A nanobody against a ribonucleotide reductase

Our starting design is a nanobody that sits against strands and loops of its target, a ribonucleoside-diphosphate reductase alpha chain/ribonucleoside-triphosphate reductase sequence from Alkalibacterium, possibly a single domain. All structures and binding effects here are computed, not measured.

The target: MTGVGFKATKKTLRNLTDIRTNTTLLHSEYKPVPVEKRLENTKVVKMENGYAKIYVGDSKEGWVESLAEYLNLLTKVENEDIHTIKISYNSVRPEGERLKTFGGTASGPAPLQEMFAGIDNVLKNKVDPYLDPIETDDKGYGSVRPVHILDIGNLIGANVVVGGKRIF

The starting nanobody: QVQLQESGGGLVQAGGSLRLSCAGSGRTFSKYDMAWFRQAPGKEREFVSSIFSDDGTTVYRDSVKGRFTIARDNAANAVYLQMNSLKPEDTAVYYCAATLEGETKSYWGQGTQVTVSS

Here is the predicted structure of the unmutated complex.
């Protein structure tokens, strides 16, 4: 069922009309856990104080899940009280670790970090501030336009979909 | 079984400073995300500041950035909130909260009153 999360993410992107653009994104310092403690699937913890933590799972499915959950935190009404999202990559195998297939080594979490930072930059008008900026309403919602959807899709394709096959 | 005790509140003139302390017992705080909340009369409890256990990252409510500083002392099993340049709108009961890394449930102290007079 690894393709189901990926397909839902592409559908979510095509239907984006209102997304919160004022949520703070934080990346935890990478402190890899022992192999036996690595999560395979992504875990999301929503805290009573308005924080959400995404613990990325060490698998292709886990990476796709982390993206889907990130977007759910920014789009679904039930998550309107979330003001900060912190992403931990500690379960993701470190760069250089030998992959189960011959001849490959792991990328580490950098491709995922770059993807999330890139998406955050798009939502905050940091990619091309002079070309069709997202306008955010008083409640923090902005309407993404085709150029923004393309930029986000390219970040996903470059870092999660294509890279995931190579990384695992 | 985390028990939290806040202290350091009181009456202070606008522009003044206070340091709040949150002492823990039962368990060490090193694996807990620690936060301060406040509640003024007739208002909802609101987030003030937090410090994360995994990497020490701090976050502040916009209205207190630059005035308040959260700090953790794992050796003392305590968390502090240094409050500078206090304003009357900072008047509230301040609560310490602890959440074990990876969990959703928070443990709360009983609160300490901060009153800022104009």
């Amino acid at each position: 069922m690894t393709g189901v999360g990926f397909k839902a993410t592409k559908k979510t992107l095509r239907n984006l009309t209102d997304i919160r653009t004022n949520t703070t994104l934080l990346h935890s310092e990478y402190k890899p856990v022992p192999v036996e403690k690595r999560l395979e699937n992504t875990k999301v913890v929503k805290m009573e104080n308005g924080y959400a933590k995404i613990y990325v799972g060490d698998s292709k499915e886990g990476w796709v899940e982390s993206l889907a959950e990130y977007l759910n935190l920014l789009t679904k009404v039930e998550n309107e009280d979330i003001h900060t999202i912190k992403i931990s990559y500690n379960s993701v195998r470190p760069e250089g670790e030998r992959l189960k297939t011959f001849g490959g080594t792991a990328s580490g979490p950098a491709p995922l970090q770059e993807m999330f930072a890139g998406i955050d930059n798009v939502l905050k008008n940091k990619v091309d501030p002079y070309l069709d900026p997202i306008e955010t309403d008083d409640k923090g919602y902005g309407s993404v336009r085709p150029v923004h959807i393309l930029d986000i899709g390219n970040l996903i394709g470059a870092n999660v979909v294509v890279g995931g096959k190579r990384i695992f | 079984q985390v028990q939290l005790q806040e202290s350091g509140g009181g009456l202070v003139q606008a522009g003044g400073s206070l340091r709040l302390s949150c002492a823990g017992s039962g368990r060490t705080f090193s694996k807990y995300d620690m936060a301060w909340f406040r509640q003024a009369p007739g208002k909802e409890r609101e987030f003030v500041s937090s410090i994360f256990s995994d990497d020490g990252t701090t976050v502040y409510r916009d209205s207190v950035k630059g005035r308040f500083t959260i700090a953790r002392d794992n050796a003392a099993n305590a968390v502090y909130l240094q409050m500078n340049s206090l304003k009357p709108e900072d008047t509230a009961v301040y609560y310490c909260a602890a959440t074990l890394e990876g969990e959703t449930k928070s443990y709360w102290g009983q609160g300490t009153q901060v009153t800022v007079s104009s």

Numbering runs sequentially along each chain, not by an antibody scheme. The binder's CDR2 loop covers the target's Leu26 and Tyr51, while acidic residues from all three CDRs meet the target's Lys53 and Lys86. Each round mutates the best design so far, the parent, and is judged against it.

We begin with phenylalanine 52 to histidine, together with glycine 102 to proline. In CDR2, Phe52 rests against the target's Leu26, Tyr51, Lys53 and Lys86; in CDR3, Gly102 only grazes the target. Predicted binding is weaker, and no reliable pose emerges. Histidine may be too polar or proline too rigid, but we cannot separate them.

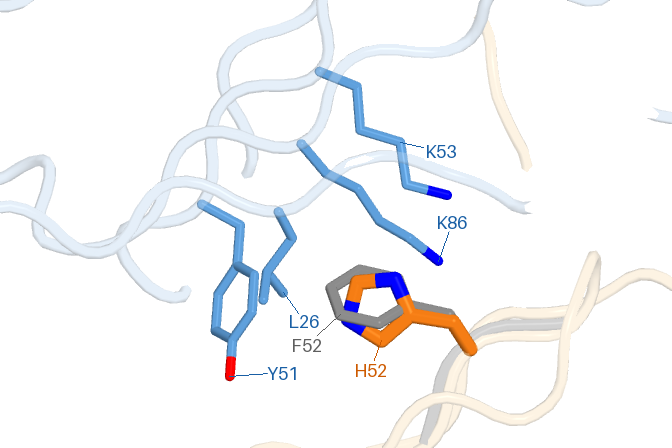
Phenylalanine 52 to histidine, overlaid on the parent's pose near Leu26, Tyr51, Lys53 and Lys86, with the old side chain gray, the new one orange and target residues blue. Throughout, dashed lines are the polar contacts of just the one model drawn; the text follows the consensus of the predictions, so the two can differ.

Next comes phenylalanine 52 to tyrosine, adding a hydroxyl to the ring that touches those same four target residues. The calculation strongly disfavors it and cannot place the binder with confidence. The hydroxyl may lack room or a hydrogen-bonding partner.

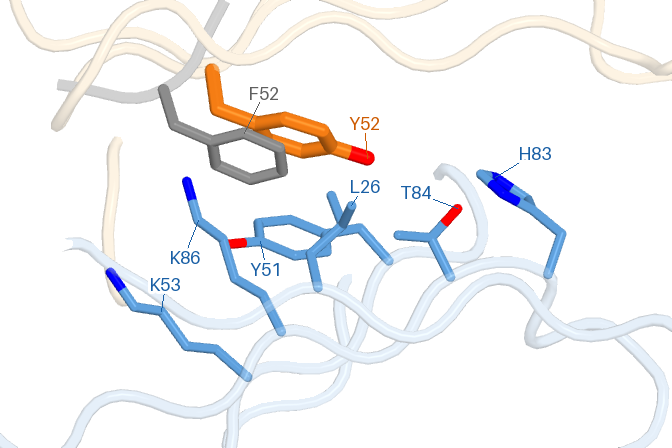
Phenylalanine 52 to tyrosine, with the target's Leu26, Tyr51, Lys53 and Lys86.

Farther along CDR2, we try valine 59 to phenylalanine, where the valine leans on the target's Leu26. The modelled interface deteriorates, leaving the pose uncertain. Both side chains are nonpolar, so size or shape is the likelier problem.

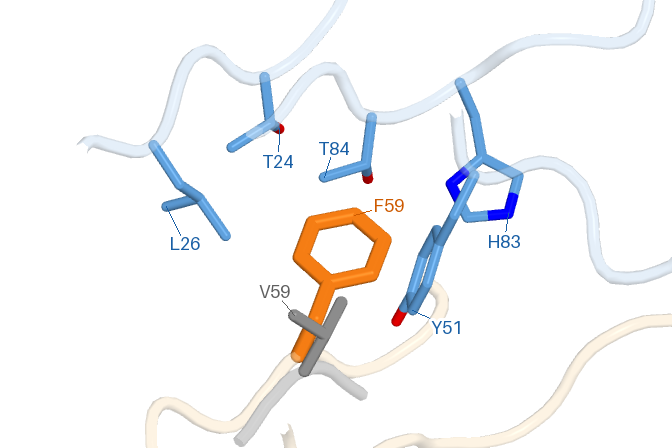
Valine 59 to phenylalanine, near the target's Thr24, Leu26 and Tyr51.

Now take aspartate 33 to asparagine with glycine 102 to asparagine. Asp33, in CDR1, forms a salt bridge with the target's Lys53, and Gly102 brushes its Lys43, Val45 and Tyr55. Predicted binding is much stronger, and this becomes the parent. Both asparagines touch the target only lightly, and the bridge from position 33 is gone. The binder's Glu101 gains a hydrogen bond and packing with the target's Tyr51, which loses the binder's Phe47 and Ser50, while Phe52 trades the target's Lys53 for Thr84. The interface may have settled into a better arrangement, though neither mutation can claim the credit alone.

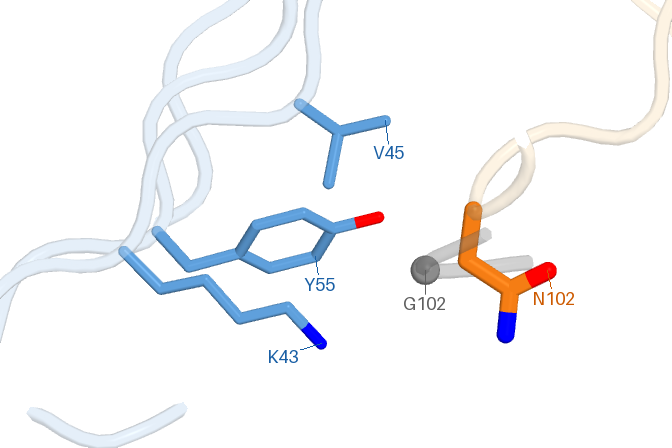
Glycine 102 to asparagine, beside the target's Lys43, Val45 and Tyr55.

Then we have glutamate 101 to glutamine. This CDR3 glutamate lies against the target's Tyr51 and Lys53, hydrogen bonding to one and forming a salt bridge with the other. The mutation is predicted to impair binding severely, with no dependable pose. Since glutamine has nearly the same shape, the negative charge is probably what matters.

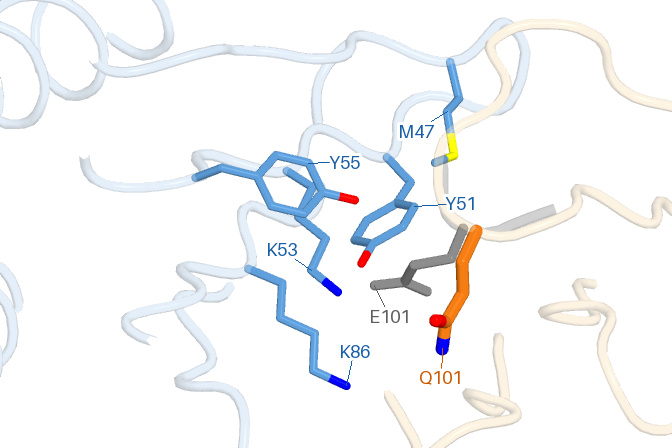
Glutamate 101 to glutamine, with the target's Tyr51, Lys53 and Tyr55.

Back in CDR2, threonine 57 to tryptophan replaces a small residue resting on the target's Leu26. The modelled interface deteriorates sharply, and the binder's position becomes unclear. The large indole probably cannot fit there.

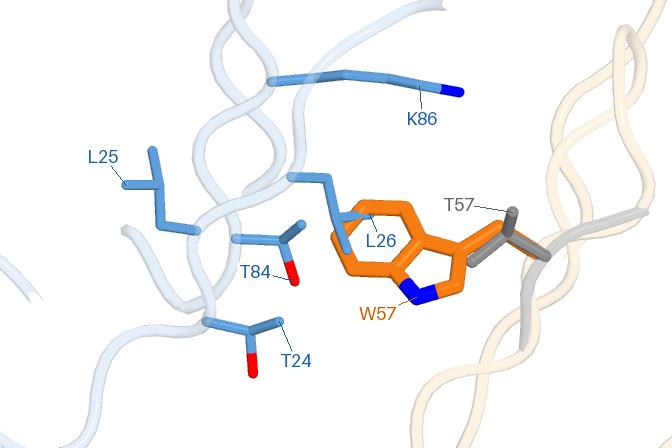
Threonine 57 to tryptophan, overlaid on the parent's pose near the target's Thr24, Leu26 and Lys86.

Consider aspartate 54 to tyrosine, at a CDR2 residue that forms a salt bridge with the target's Lys86. Predicted binding is far weaker, without a trustworthy pose. Tyrosine removes the charge and adds bulk, and either could be responsible.

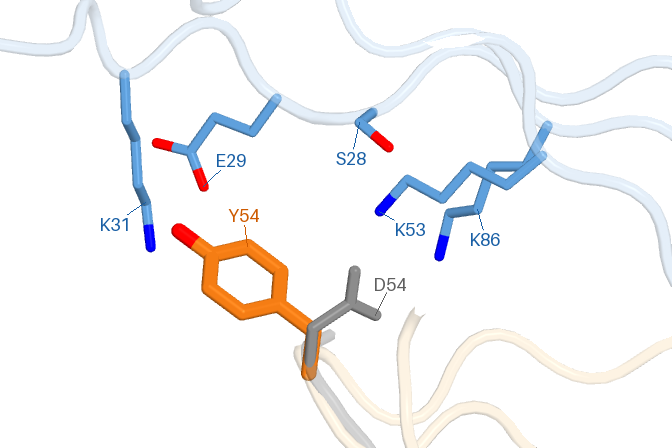
Aspartate 54 to tyrosine, overlaid on the parent's pose near the target's Ser28, Lys53 and Lys86.

In CDR3, we turn to threonine 104 to proline, where the binder's backbone hydrogen bonds to the backbone of the target's Glu48. The calculation favors this mutation, and we carry it forward. The same bond remains, so the contacts do not explain the gain. Proline might help by steadying the loop.

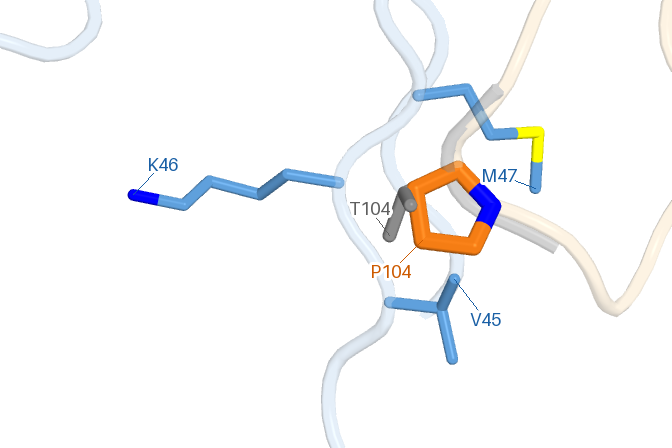
Threonine 104 to proline, beside the target's Val45, Lys46 and Met47.

The next round pairs glutamate 101 to aspartate with asparagine 102 to lysine. In the current parent, Glu101 lies against the target's Lys53 in a salt bridge, and Asn102 hydrogen bonds to its Tyr55. The modelled interface improves, giving us a new parent. Asp101 keeps its hold on Lys53 and adds a hydrogen bond to the target's Tyr51. Lys102 lies along Tyr55 and hydrogen bonds to it through the backbone, while the binder's Asp54 gains a bridge to Lys53. A shorter acid may draw this polar network together, but the lysine could matter as much.

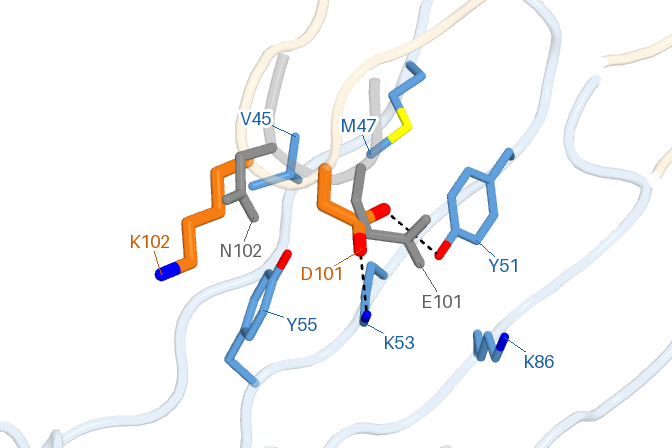
Glutamate 101 to aspartate and asparagine 102 to lysine, with the target's Tyr51, Lys53 and Tyr55.

Now we combine aspartate 54 to tryptophan with aspartate 101 to glutamate. Asp54 bridges the target's Lys53 and Lys86 and hydrogen bonds to its Ser28; Asp101 engages its Tyr51 and Lys53. The pair is heavily disfavored by the calculation, which finds no convincing pose. Tryptophan is the likelier cause, since earlier parents accommodated Glu101 and tyrosine at 54 was also costly, but this round does not isolate it.

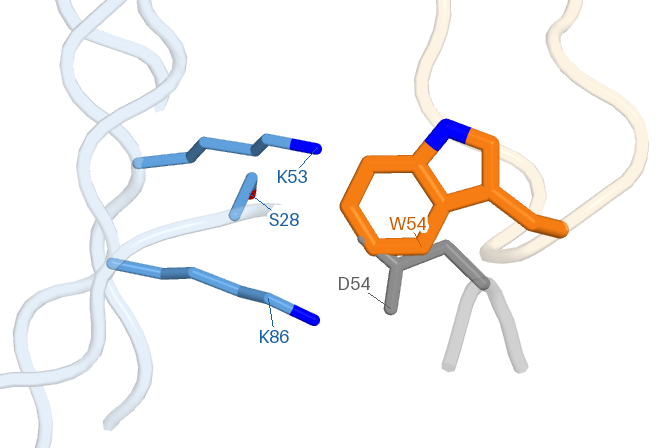
Aspartate 54 to tryptophan, near the target's Ser28, Lys53 and Lys86.

We revisit position 52 with phenylalanine 52 to methionine. The ring now contacts the target's Leu26, Tyr51 and Thr84. Predicted binding is essentially unchanged, and the parent stays. Methionine still reaches Leu26 and Tyr51, although the Thr84 contact goes, as does the bridge from the binder's Asp54 to Lys53. Alongside the histidine and tyrosine variants, this suggests that being nonpolar matters more here than being aromatic.

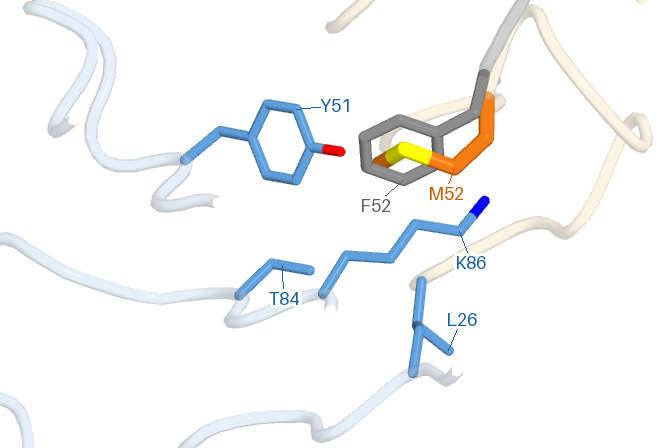
Phenylalanine 52 to methionine, with the target's Leu26, Tyr51 and Thr84.

Next is serine 106 to valine. This CDR3 serine hydrogen bonds to the backbone of the target's Glu48 and Asn49, and its own backbone bonds to Glu48. The change is predicted to impair binding. Valine touches the target's Met47, Glu48 and Asn49, but those hydrogen bonds disappear, along with the one from the binder's Pro104. Nonpolar contact seems a poor exchange for a hydroxyl that satisfies this loop's backbone.

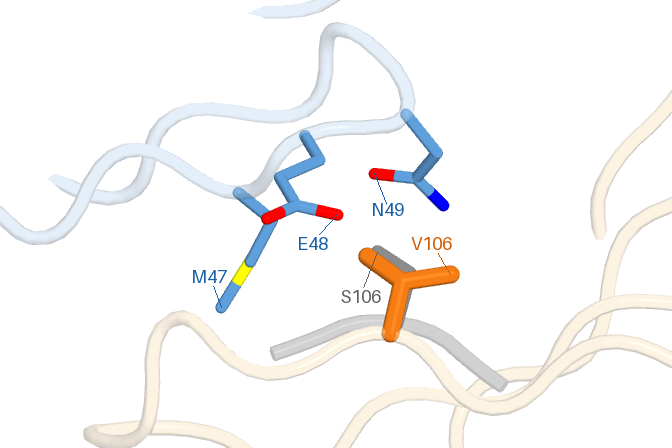
Serine 106 to valine, beside the target's Met47, Glu48 and Asn49.

Also in CDR3, threonine 99 to isoleucine alters a residue that sits against the target's Met47. Here the modelled interface deteriorates greatly. Isoleucine keeps that contact and reaches the target's Asn49, but the binder's Asp54 loses its bridge to Lys53, and Lys102 its hydrogen bond to Tyr55. The extra bulk may nudge the binder out of position.

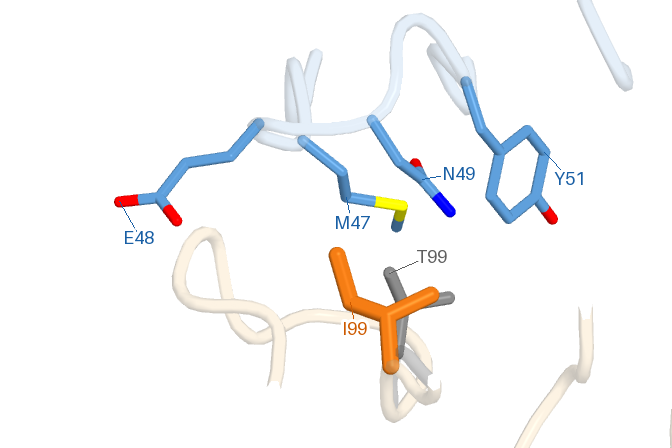
Threonine 99 to isoleucine, near the target's Met47, Asn49 and Tyr51.

With proline 104 to threonine, we restore the original residue at the backbone bond to the target's Glu48. The calculation shows no real preference, so the parent keeps its proline. The bond persists, and proline's earlier advantage apparently depends on the surrounding sequence.

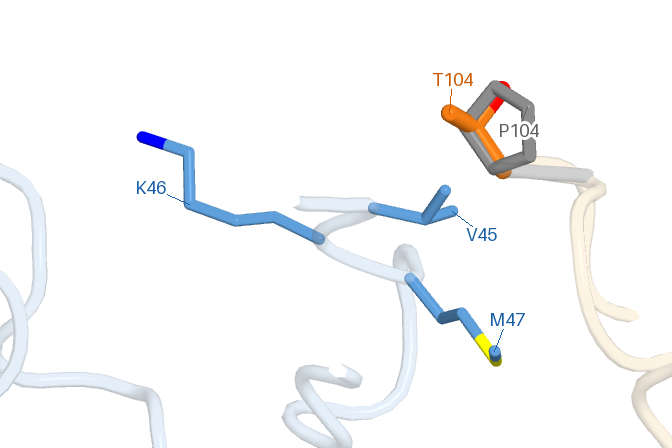
Proline 104 to threonine, beside the target's Val45, Lys46 and Met47.

Now take asparagine 33 to aspartate with aspartate 55 to asparagine. Asn33 just brushes the target's Tyr51, while Asp55, in CDR2, forms a salt bridge with its Lys86. Predicted binding is much weaker. Asp33 does not recover its original bridge, and Asn55 makes no lasting contact. The binder's Asp54 lets go of the target's Lys53, and Asp101 packs less against that lysine and switches its hydrogen bond from Tyr51 to Tyr55. The charge seems to have moved from a useful place to an unhelpful one, though we cannot apportion the loss.

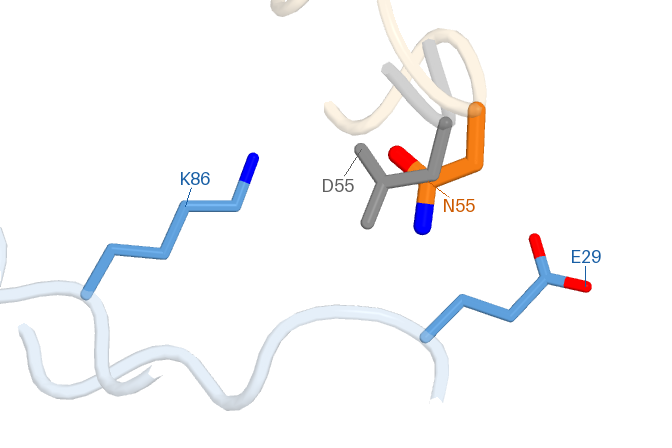
Aspartate 55 to asparagine, with the target's Glu29 and Lys86.

The best design overall is therefore the parent from round nine, carrying Asn33, Asp101, Lys102 and Pro104. Its modelled interface is confident, and its predicted binding is far stronger than at the start.

Its sequence: QVQLQESGGGLVQAGGSLRLSCAGSGRTFSKYNMAWFRQAPGKEREFVSSIFSDDGTTVYRDSVKGRFTIARDNAANAVYLQMNSLKPEDTAVYYCAATLDKEPKSYWGQGTQVTVSS

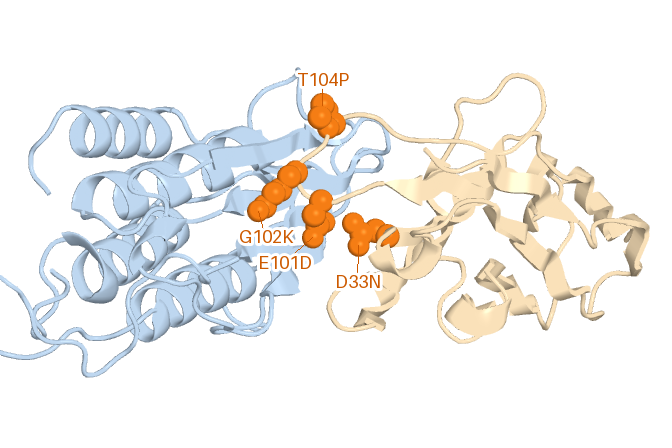
The final complex, with the target pale blue, the binder pale orange and side chains that differ from the start as orange spheres.

So what does this target want? The predictions favor acids at binder positions 54, 55 and 101, facing the target's Lys53 and Lys86, with the clearest evidence for charge at 101. They favor a nonpolar residue at 52, phenylalanine or methionine, over the target's Leu26 and Tyr51, and compact residues at 57, 59 and 99 against its Leu26, Thr24 and Met47. Along the target's Glu48 and Asn49, they favor serine at 106 and a backbone bond from 104, whether proline or threonine. Asn33 and Lys102 belong to the best combination, though neither is tested alone. What the predictions advise against is neutralizing the interface acids, putting polar rings at 52, replacing the hydroxyl at 106 with a nonpolar group, and adding bulk at 54, 57, 59 or 99.